# Fitting an antibody to a cupin barrel

A glutamate on one loop of a cupin 2 conserved barrel domain-containing protein from Phytohabitans flavus offers an antibody a charged handhold. Our starting Fv met it with two arginines, while its other loops reached across the neighboring strands.

Target sequence: MVKSEEQTRPVRLDGWRDASLTRIAELPVGVSVVLYEVQPGGCMRLSGQEDHEALMVLAGSGWVEADDGDRQPVGSGHRVSVRPDDSVTIGTERGLALLSIFGGWMLPE

Starting Fv: VH: EVQLQESGPSLVKPSQTLSLTCSVTGDSGLFEKYNWIRKFPGNKLEYMGYITLVEFINYNPSLESRISITRDTSKNQYYLQLNSVTTEDTATYFCARSTLTWTIRYWGQGTTLTVSS VL: QAVVTQESALTTSPGETVTLTCRSSTGAVTTTNLANWVQEKPDHLFTGLIGGTSNRNPGVPARFSGSLIGDKAALTITGAQTEDEAIYFCALLYSFNLVFGGGTKLTVL

The predicted pose of the binder on its target:
């Protein structure tokens, strides 16, 4: 029997607005699988990370913006790669869902 | 730069609850671990448990009935609570940040807590 | 419960190569134990050196390397320096818990 007590929760951190996280899985050796959901007009911020994060847009559309870079559009099927020490904000006008897989691995450029 | 600083009382009586705070400066990813580790007299280290920014939590099984690790979303602070202490809980307590893959990169300076009547 | 064992003390001289080992009571140490090596200098000054068996933390001198040797994790200091005199702890991952060894006091002449 699965005893998952994890549920979707709002994220209450600086740079996050109207966005939530659902914990899908965590493995002891340091792999996490997470669903992010950003409501219309909301955003989320990824910064201070010490490992690569790979996110795939599952649904919706939005934008990704580095602190020192251009805003780029993203939509279903796009991948967002966040390198260690990158800082990015991801936002949406109409809603966005992203699947994230964390782990100590390198992503293709 | 990431910095961690432990604070709290230096003396607790047996059977009481010890409570310590880890204050953190610097940015963090969602899944970096904020660990509590203690060093006993005699140079023995014991891992106690972790919490992440998104409240993923795990504890050392030997402490699971007595330990609670929590955080305050507004203060960038992480808290250790250990119930029903005995003199065997006398130690120097550290908070430390590790990567998702358990690599310990940042250590606090430690705070010594004595359990005595 | 797993017991992690290290040499209690080792002595070396400046310029020499020294290897510290880390043994698991449960069997051979593997990469899934994600071995950590940390250095303690006087007044509780802890520095993380190595994680994931062999991954040097940023800023750690290249003379420190981690590996698996036989059934053990190992920390090798190639060309030891007088400032390397310290206590070195290893930690091995078991499920969601780290278990520390008893520490090796390294004396450098």
């Amino acid at each position: 029997m699965v005893k998952s007590e994890e549920q979707t929760r709002p994220v209450r951190l600086d740079g996050w607005r109207d966005a939530s996280l659902t914990r899908i899985a965590e493995l002891p050796v340091g792999v996490s699988v997470v669903l992010y959901e950003v409501q219309p007009g909301g955003c989320m911020r990824l910064s201070g990370q010490e490992d690569h994060e790979a996110l795939m847009v599952l649904a919706g559309s939005g934008w990704v913006e580095a602190d020192d870079g251009d805003r780029q559009p993203v939509g279903s099927g796009h991948r967002v790669s966040v390198r260690p020490d990158d800082s990015v904000t991801i936002g949406t006008e109409r809603g966005l869902a992203l699947l994230s897989i964390f782990g100590g691995w390198m992503l293709p450029e | 730069e990431v910095q961690l600083q432990e604070s709290g009382p230096s003396l607790v009586k047996p059977s009481q609850t010890l409570s310590l705070t880890c204050s953190v400066t610097g940015d963090s990813g969602l899944f970096e671990k904020y660990n509590w580790i203690r060093k006993f007299p005699g140079n023995k280290l014991e891992y106690m448990g972790y919490i992440t920014l998104v409240e993923f939590i795990n504890y050392n099984p030997s402490l699971e009935s007595r330990i609670s690790i929590t955080r305050d979303t507004s203060k960038n602070q992480y808290y250790l609570q250990l119930n029903s202490v005995t003199t065997e809980d006398t130690a120097t307590y550290f908070c430390a940040r590790s990567t998702l893959t358990w690599t310990i990169r940042y250590w606090g300076q430690g705070t010594t807590l004595t359990v005595s009547s | 419960q797993a017991v992690v064992t290290q040499e209690s003390a080792l002595t070396t001289s400046p310029g020499e190569t020294v290897t510290l080992t880390c043994r698991s009571s449960t069997g051979a140490v593997t990469t899934t134990n994600l071995a950590n090596w940390v250095q303690e200098k006087p007044d509780h000054l802890f520095t993380g050196l190595i994680g994931g068996t062999s991954n040097r933390n940023p800023g750690v001198p290249a003379r420190f390397s981690g590996s698996l040797i036989g059934d053990k994790a190992a920390l090798t200091i190639t060309g030891a320096q007088t400032e390397d005199e310290a206590i070195y702890f290893c930690a091995l991952l078991y499920s969601f818990n780290l278990v520390f060894g008893g520490g090796t006091k390294l004396t450098v002449l």

Nothing here was made or assayed; all structures and outcomes were computed. Binder residues are labelled heavy or light, and all others belong to the target, with numbering sequential along each chain. Each trial modified the best design so far, and only predicted gains were carried forward.

## Trial 1: heavy Ile57Tyr

Heavy Ile57, in CDR-H2, had no lasting contact with the target. Tyrosine left predicted binding essentially unchanged. It found no partner either, which probably explains the indifference.

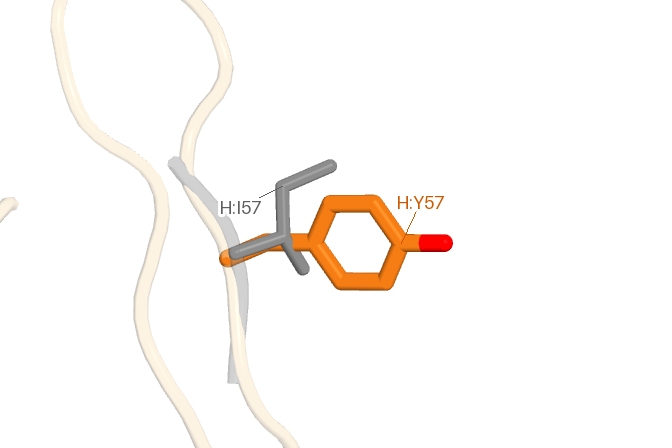
Heavy Ile57Tyr, with the old side chain gray, the new one orange, and no target residues (blue elsewhere) near enough to draw. Here and below, any dashes link polar atoms that lie close in one sampled model; the description keeps to bonds found in a majority of the models.

## Trial 2: heavy Leu30Gly + heavy Leu53Arg

Heavy Leu30, in CDR-H1, rested against Trp16 and Tyr36, while heavy Leu53 grazed Leu13. The modelled interaction held about steady. The glycine made a backbone hydrogen bond with Ser47 and the arginine leaned on Leu13, perhaps offsetting the lost packing.

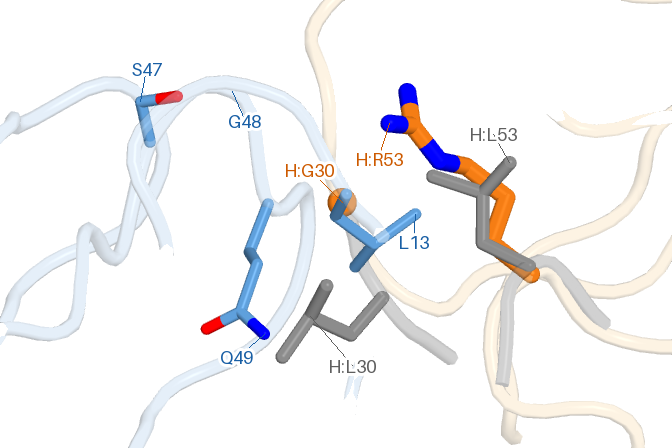
Heavy Leu30Gly + heavy Leu53Arg near Leu13 and Ser47, with the old binder overlaid on the new pose.

## Trial 3: heavy Leu100Phe + light Phe96Asn

Heavy Leu100, in CDR-H3, touched Gly30 and Phe102; light Phe96, in CDR-L3, covered Glu26, Leu27 and Pro28. The pair brought a large predicted loss. The complex could not be modelled reliably, and this trial alone could not separate the two mutations.

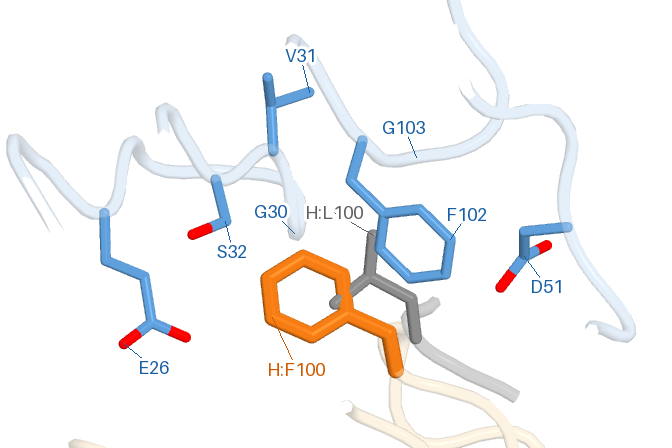
Heavy Leu100Phe beside Gly30, Ser32 and Phe102.

## Trial 4: light Phe96Thr

Here only the ring over Glu26, Leu27 and Pro28 was replaced. The modelled interaction got much weaker, with no dependable pose. A small polar side chain probably cannot cover that stretch as a flat, hydrophobic ring does.

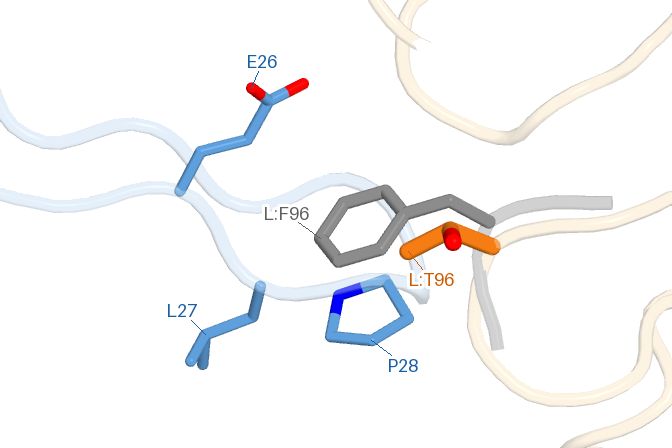
Light Phe96Thr overlaid on the earlier design's pose, beside Glu26, Leu27 and Pro28.

## Trial 5: heavy Phe31Glu + light Phe96Ser

Heavy Phe31 lay against Val34 and Phe102, and light Phe96 against Glu26 through Pro28. Replacing both was predicted to diminish binding, and the pose was uncertain. Glutamate seems ill-suited to a greasy patch, but the missing light-chain ring could explain the result by itself.

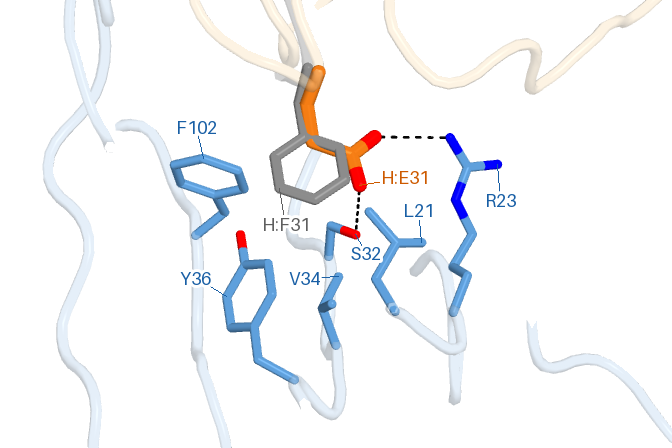
Heavy Phe31Glu near Val34 and Phe102.

## Trial 6: heavy Leu100Phe + light Ser95Asn

Heavy Leu100 sat on Gly30 and Phe102, and light Ser95 brushed Pro28. The result was a predicted gain, and this became the best design so far. The new ring kept leucine's partners and added Glu26, Val31 and Ser32. Light Asn95 reached Met1, and heavy Phe56 picked up Val34. Broader packing likely helped, though neither mutation can claim the credit alone.

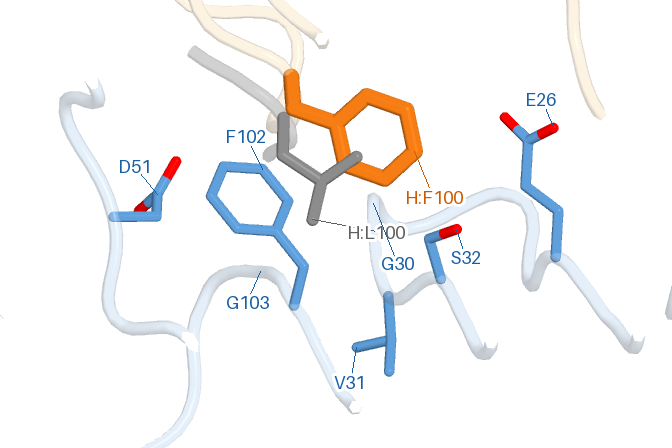
Heavy Leu100Phe among Glu26, Gly30, Val31, Ser32 and Phe102.

## Trial 7: heavy Leu30Trp + heavy Glu32Arg

Heavy Leu30 now touched Trp16, Tyr36 and Leu46, while heavy Glu32 sat against the like-charged Glu50. The modelled interaction got weaker. Arginine bonded to the backbone of Gly48 but formed no salt bridge with Glu50. Tryptophan lay on Val11, Leu13 and Leu21 instead of leucine's partners, and heavy Gly29 lost its backbone bond to Gly48, suggesting a displaced loop.

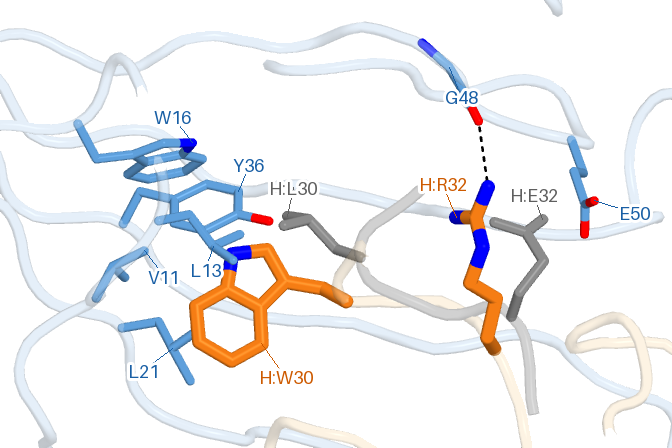
Heavy Leu30Trp + heavy Glu32Arg near Leu13, Trp16, Gly48 and Glu50.

## Trial 8: heavy Trp102Phe

Heavy Trp102 hydrogen-bonded to the backbone of Pro28. Phenylalanine gave a predicted loss. It only skimmed Pro28, and heavy Phe100 slipped off Glu26. The likely cause is that phenylalanine lacks tryptophan's ring NH to donate that bond.

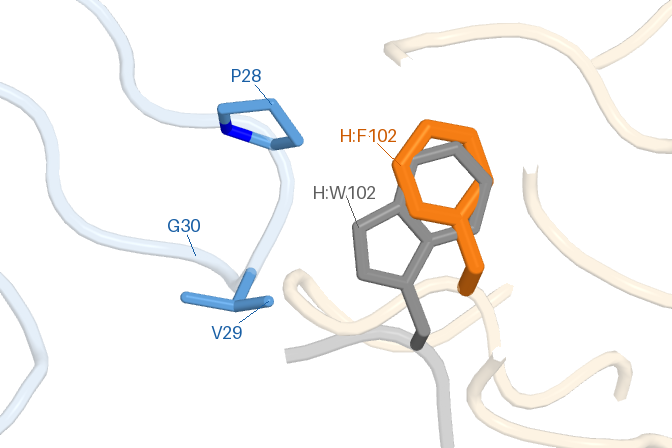
Heavy Trp102Phe beside Pro28, Val29 and Gly30.

## Trial 9: heavy Ile57Val + heavy Thr101Ile

By now heavy Ile57 made a backbone hydrogen bond to Lys3, and heavy Thr101 rested on Gly30. Predicted binding hardly moved. The new isoleucine added Gly103, but the valine only grazed Lys3, and heavy Tyr50 lost its bond to Glu26. These changes may have cancelled out.

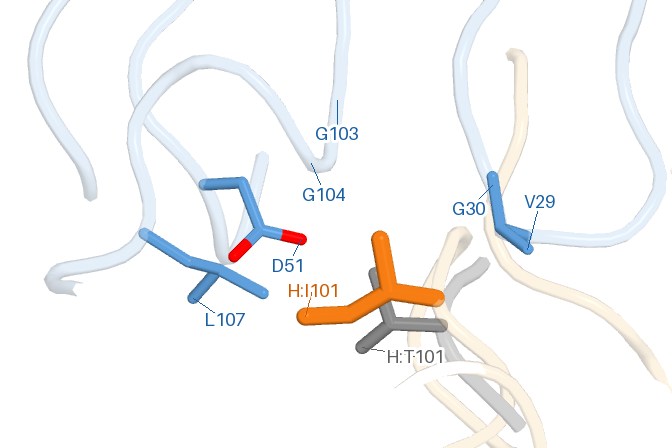
Heavy Thr101Ile near Gly30, Asp51 and Gly103.

## Trial 10: heavy Gly29Pro + light Phe96Asn

Heavy Gly29 shared a backbone hydrogen bond with Gly48, and light Phe96 covered Lys3 as well as Glu26 through Pro28. The mutations were predicted to diminish binding sharply, leaving no trustworthy pose. Proline could distort CDR-H1, but every variant lacking the light-chain ring had become similarly hard to place.

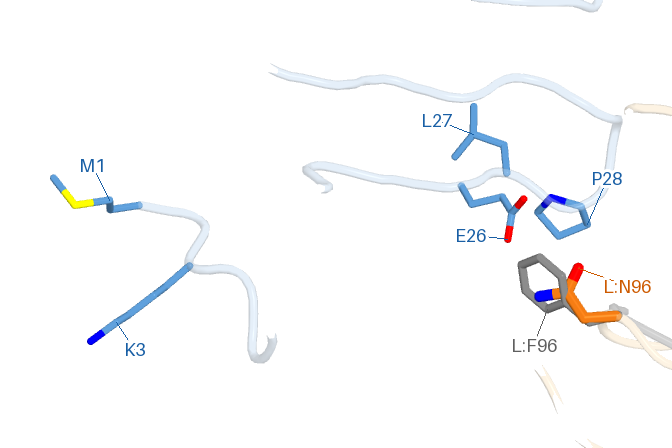
Light Phe96Asn near Lys3, Glu26, Leu27 and Pro28.

## Trial 11: heavy Leu30Phe

Heavy Leu30 nestled among Trp16, Tyr36 and Leu46. With phenylalanine, the modelled interaction weakened. The ring kept Trp16 and Tyr36 and traded Leu46 for Leu13, Leu21 and Gln49, while light Phe96 lost Lys3. The contacts offer no clear explanation, though the tryptophan variant also hinted that bulk fits awkwardly here.

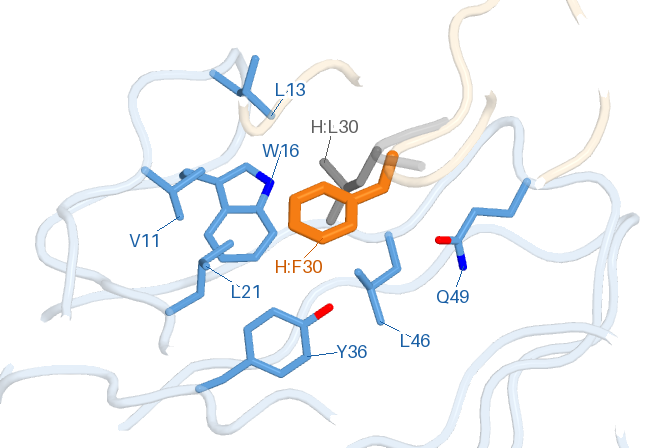
Heavy Leu30Phe among Leu13, Trp16, Leu21, Tyr36 and Leu46.

## Trial 12: heavy Phe56Glu + light Asn95Ser

Heavy Phe56, in CDR-H2, spanned Leu21, Arg23 and Val34, and light Asn95 touched Met1. A predicted loss followed. Glutamate formed a salt bridge with Arg23, but the ring's packing vanished and the serine found no steady partner. Hydrogen bonds to Glu26 and Pro28 also disappeared. One charge pair apparently could not repay all that.

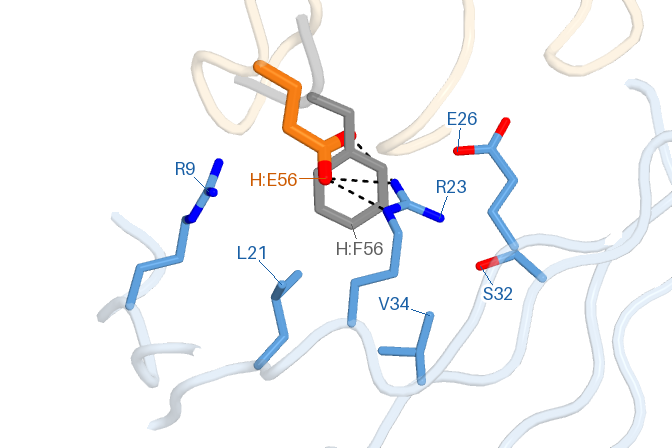
Heavy Phe56Glu near Leu21, Arg23 and Val34.

## Trial 13: heavy Phe56Trp

The ring on Leu21, Arg23 and Val34 was enlarged. This was predicted to boost binding, giving a new best design so far. Tryptophan kept those partners and extended to Glu26 and Ser32, while heavy Asp27 gained a hydrogen bond to Ser47. The wider ring probably covers these strands more completely.

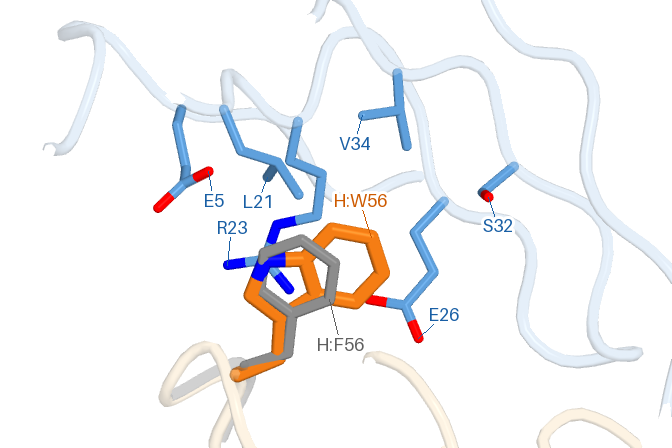
Heavy Phe56Trp with Leu21, Arg23, Glu26, Ser32 and Val34.

## Trial 14: heavy Leu30Phe + heavy Tyr106Phe

Heavy Leu30 still met Trp16, Tyr36 and Leu46, and heavy Tyr106 was only marginally in contact with Glu50. The modelled interaction got weaker. Heavy Phe106 stayed peripheral, heavy Phe30 again left Leu46, and heavy Asp27 lost Ser47 and Gly48. Given trial 11, the ring at heavy position 30 was the likelier cause.

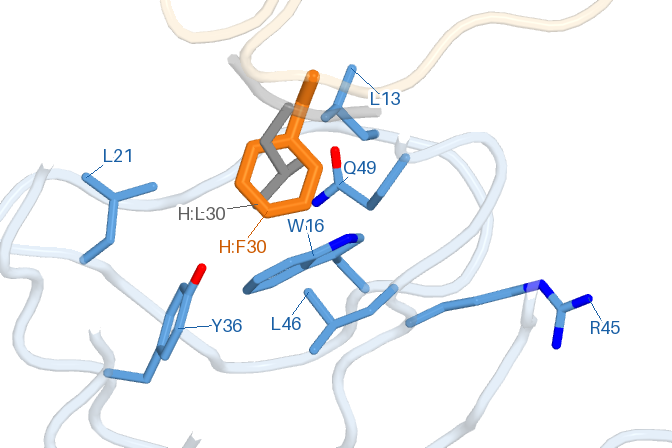
Heavy Leu30Phe near Leu13, Trp16, Leu21 and Tyr36.

## Trial 15: heavy Asp27Ile + heavy Gly29Gln

Heavy Asp27 hydrogen-bonded to Ser47 and touched Gly48, whose backbone paired with heavy Gly29. The mutations produced a predicted loss. Isoleucine made no lasting contact. Glutamine bonded to the backbones of Gly48 and Glu50, but heavy Glu32 lost its own bond to Glu50 and heavy Leu30 left Tyr36. The new bonds may have come at the expense of the loop's fit.

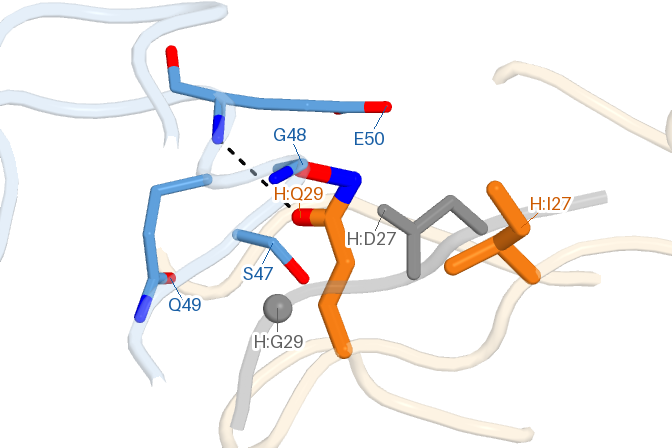
Heavy Asp27Ile + heavy Gly29Gln along Ser47, Gly48, Gln49 and Glu50.

## Trial 16: heavy Asn58Thr + heavy Phe100Tyr

Heavy Asn58 hydrogen-bonded to Lys3, and heavy Phe100 contacted Glu26, Gly30 through Ser32, and Phe102. The pair was predicted to diminish binding. Tyrosine bonded to Ser32 and, through its backbone, to Asp51, but threonine lost the Lys3 bond. Heavy Trp56 also lost Glu26 and Ser32, possibly crowded by the added hydroxyl. Either mutation could be responsible.

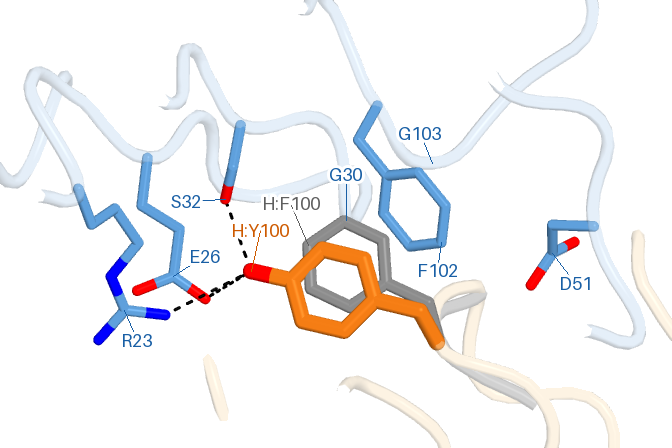
Heavy Phe100Tyr near Glu26, Ser32, Asp51 and Phe102.

## Trial 17: heavy Phe100His + heavy Thr101Ser

Heavy Phe100 lay in the same cluster around Ser32 and Phe102, with heavy Thr101 on Gly30. The modelled interaction got stronger, and both mutations were kept. Histidine bonded to Ser32 and, through its backbone, to Asp51; serine also bonded to Asp51. Tyrosine had shown the same bonding pattern as histidine, so those bonds alone cannot explain the result. The smaller ring may have left room for heavy Trp56, which now reached Phe102, but neither mutation was tried alone.

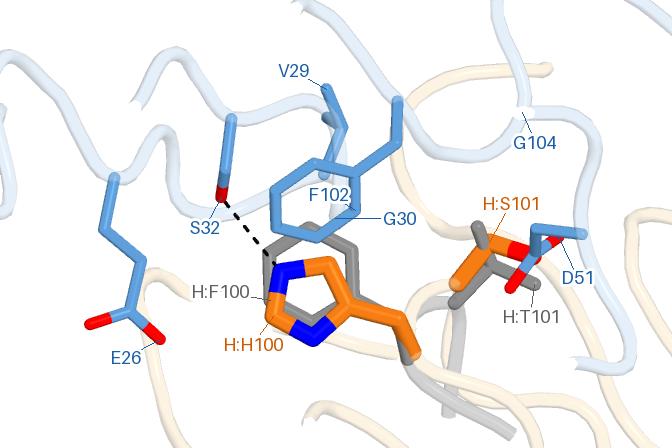
Heavy Phe100His + heavy Thr101Ser near Gly30, Ser32, Asp51 and Phe102.

## The resulting design

The best design overall came from trial 17, carrying heavy Phe56Trp + heavy Leu100His + heavy Thr101Ser + light Ser95Asn. Its interface was confidently modelled, and its predicted binding was far stronger than the start's.

Final Fv: VH: EVQLQESGPSLVKPSQTLSLTCSVTGDSGLFEKYNWIRKFPGNKLEYMGYITLVEWINYNPSLESRISITRDTSKNQYYLQLNSVTTEDTATYFCARSTHSWTIRYWGQGTTLTVSS VL: QAVVTQESALTTSPGETVTLTCRSSTGAVTTTNLANWVQEKPDHLFTGLIGGTSNRNPGVPARFSGSLIGDKAALTITGAQTEDEAIYFCALLYNFNLVFGGGTKLTVL

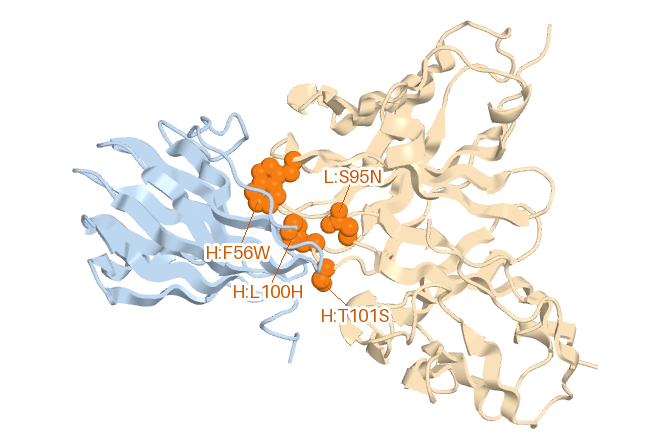
The final complex, with the target pale blue, the binder pale orange and the mutated side chains as orange spheres.

## What this target wants

The predictions favor aromatic anchors, with single mutations supporting phenylalanine at light 96 over Glu26 through Pro28, tryptophan at heavy 56 across Arg23 and Val34, and tryptophan at heavy 102 bonding to Pro28's backbone.

With less certainty, they favor a compact polar ring at heavy 100 beside Ser32, and a small hydrogen-bond donor at heavy 101 for Asp51. Heavy Gly29, heavy Phe31 and heavy Asn58 appear worth keeping, though each was changed only in a pair. Heavy Arg97 and heavy Arg105 held their salt bridges to Glu50 in the final model but were never varied.

The predictions argue against bulky rings at heavy 30, small polar residues at light 96, and giving up aromatic packing for a lone salt bridge.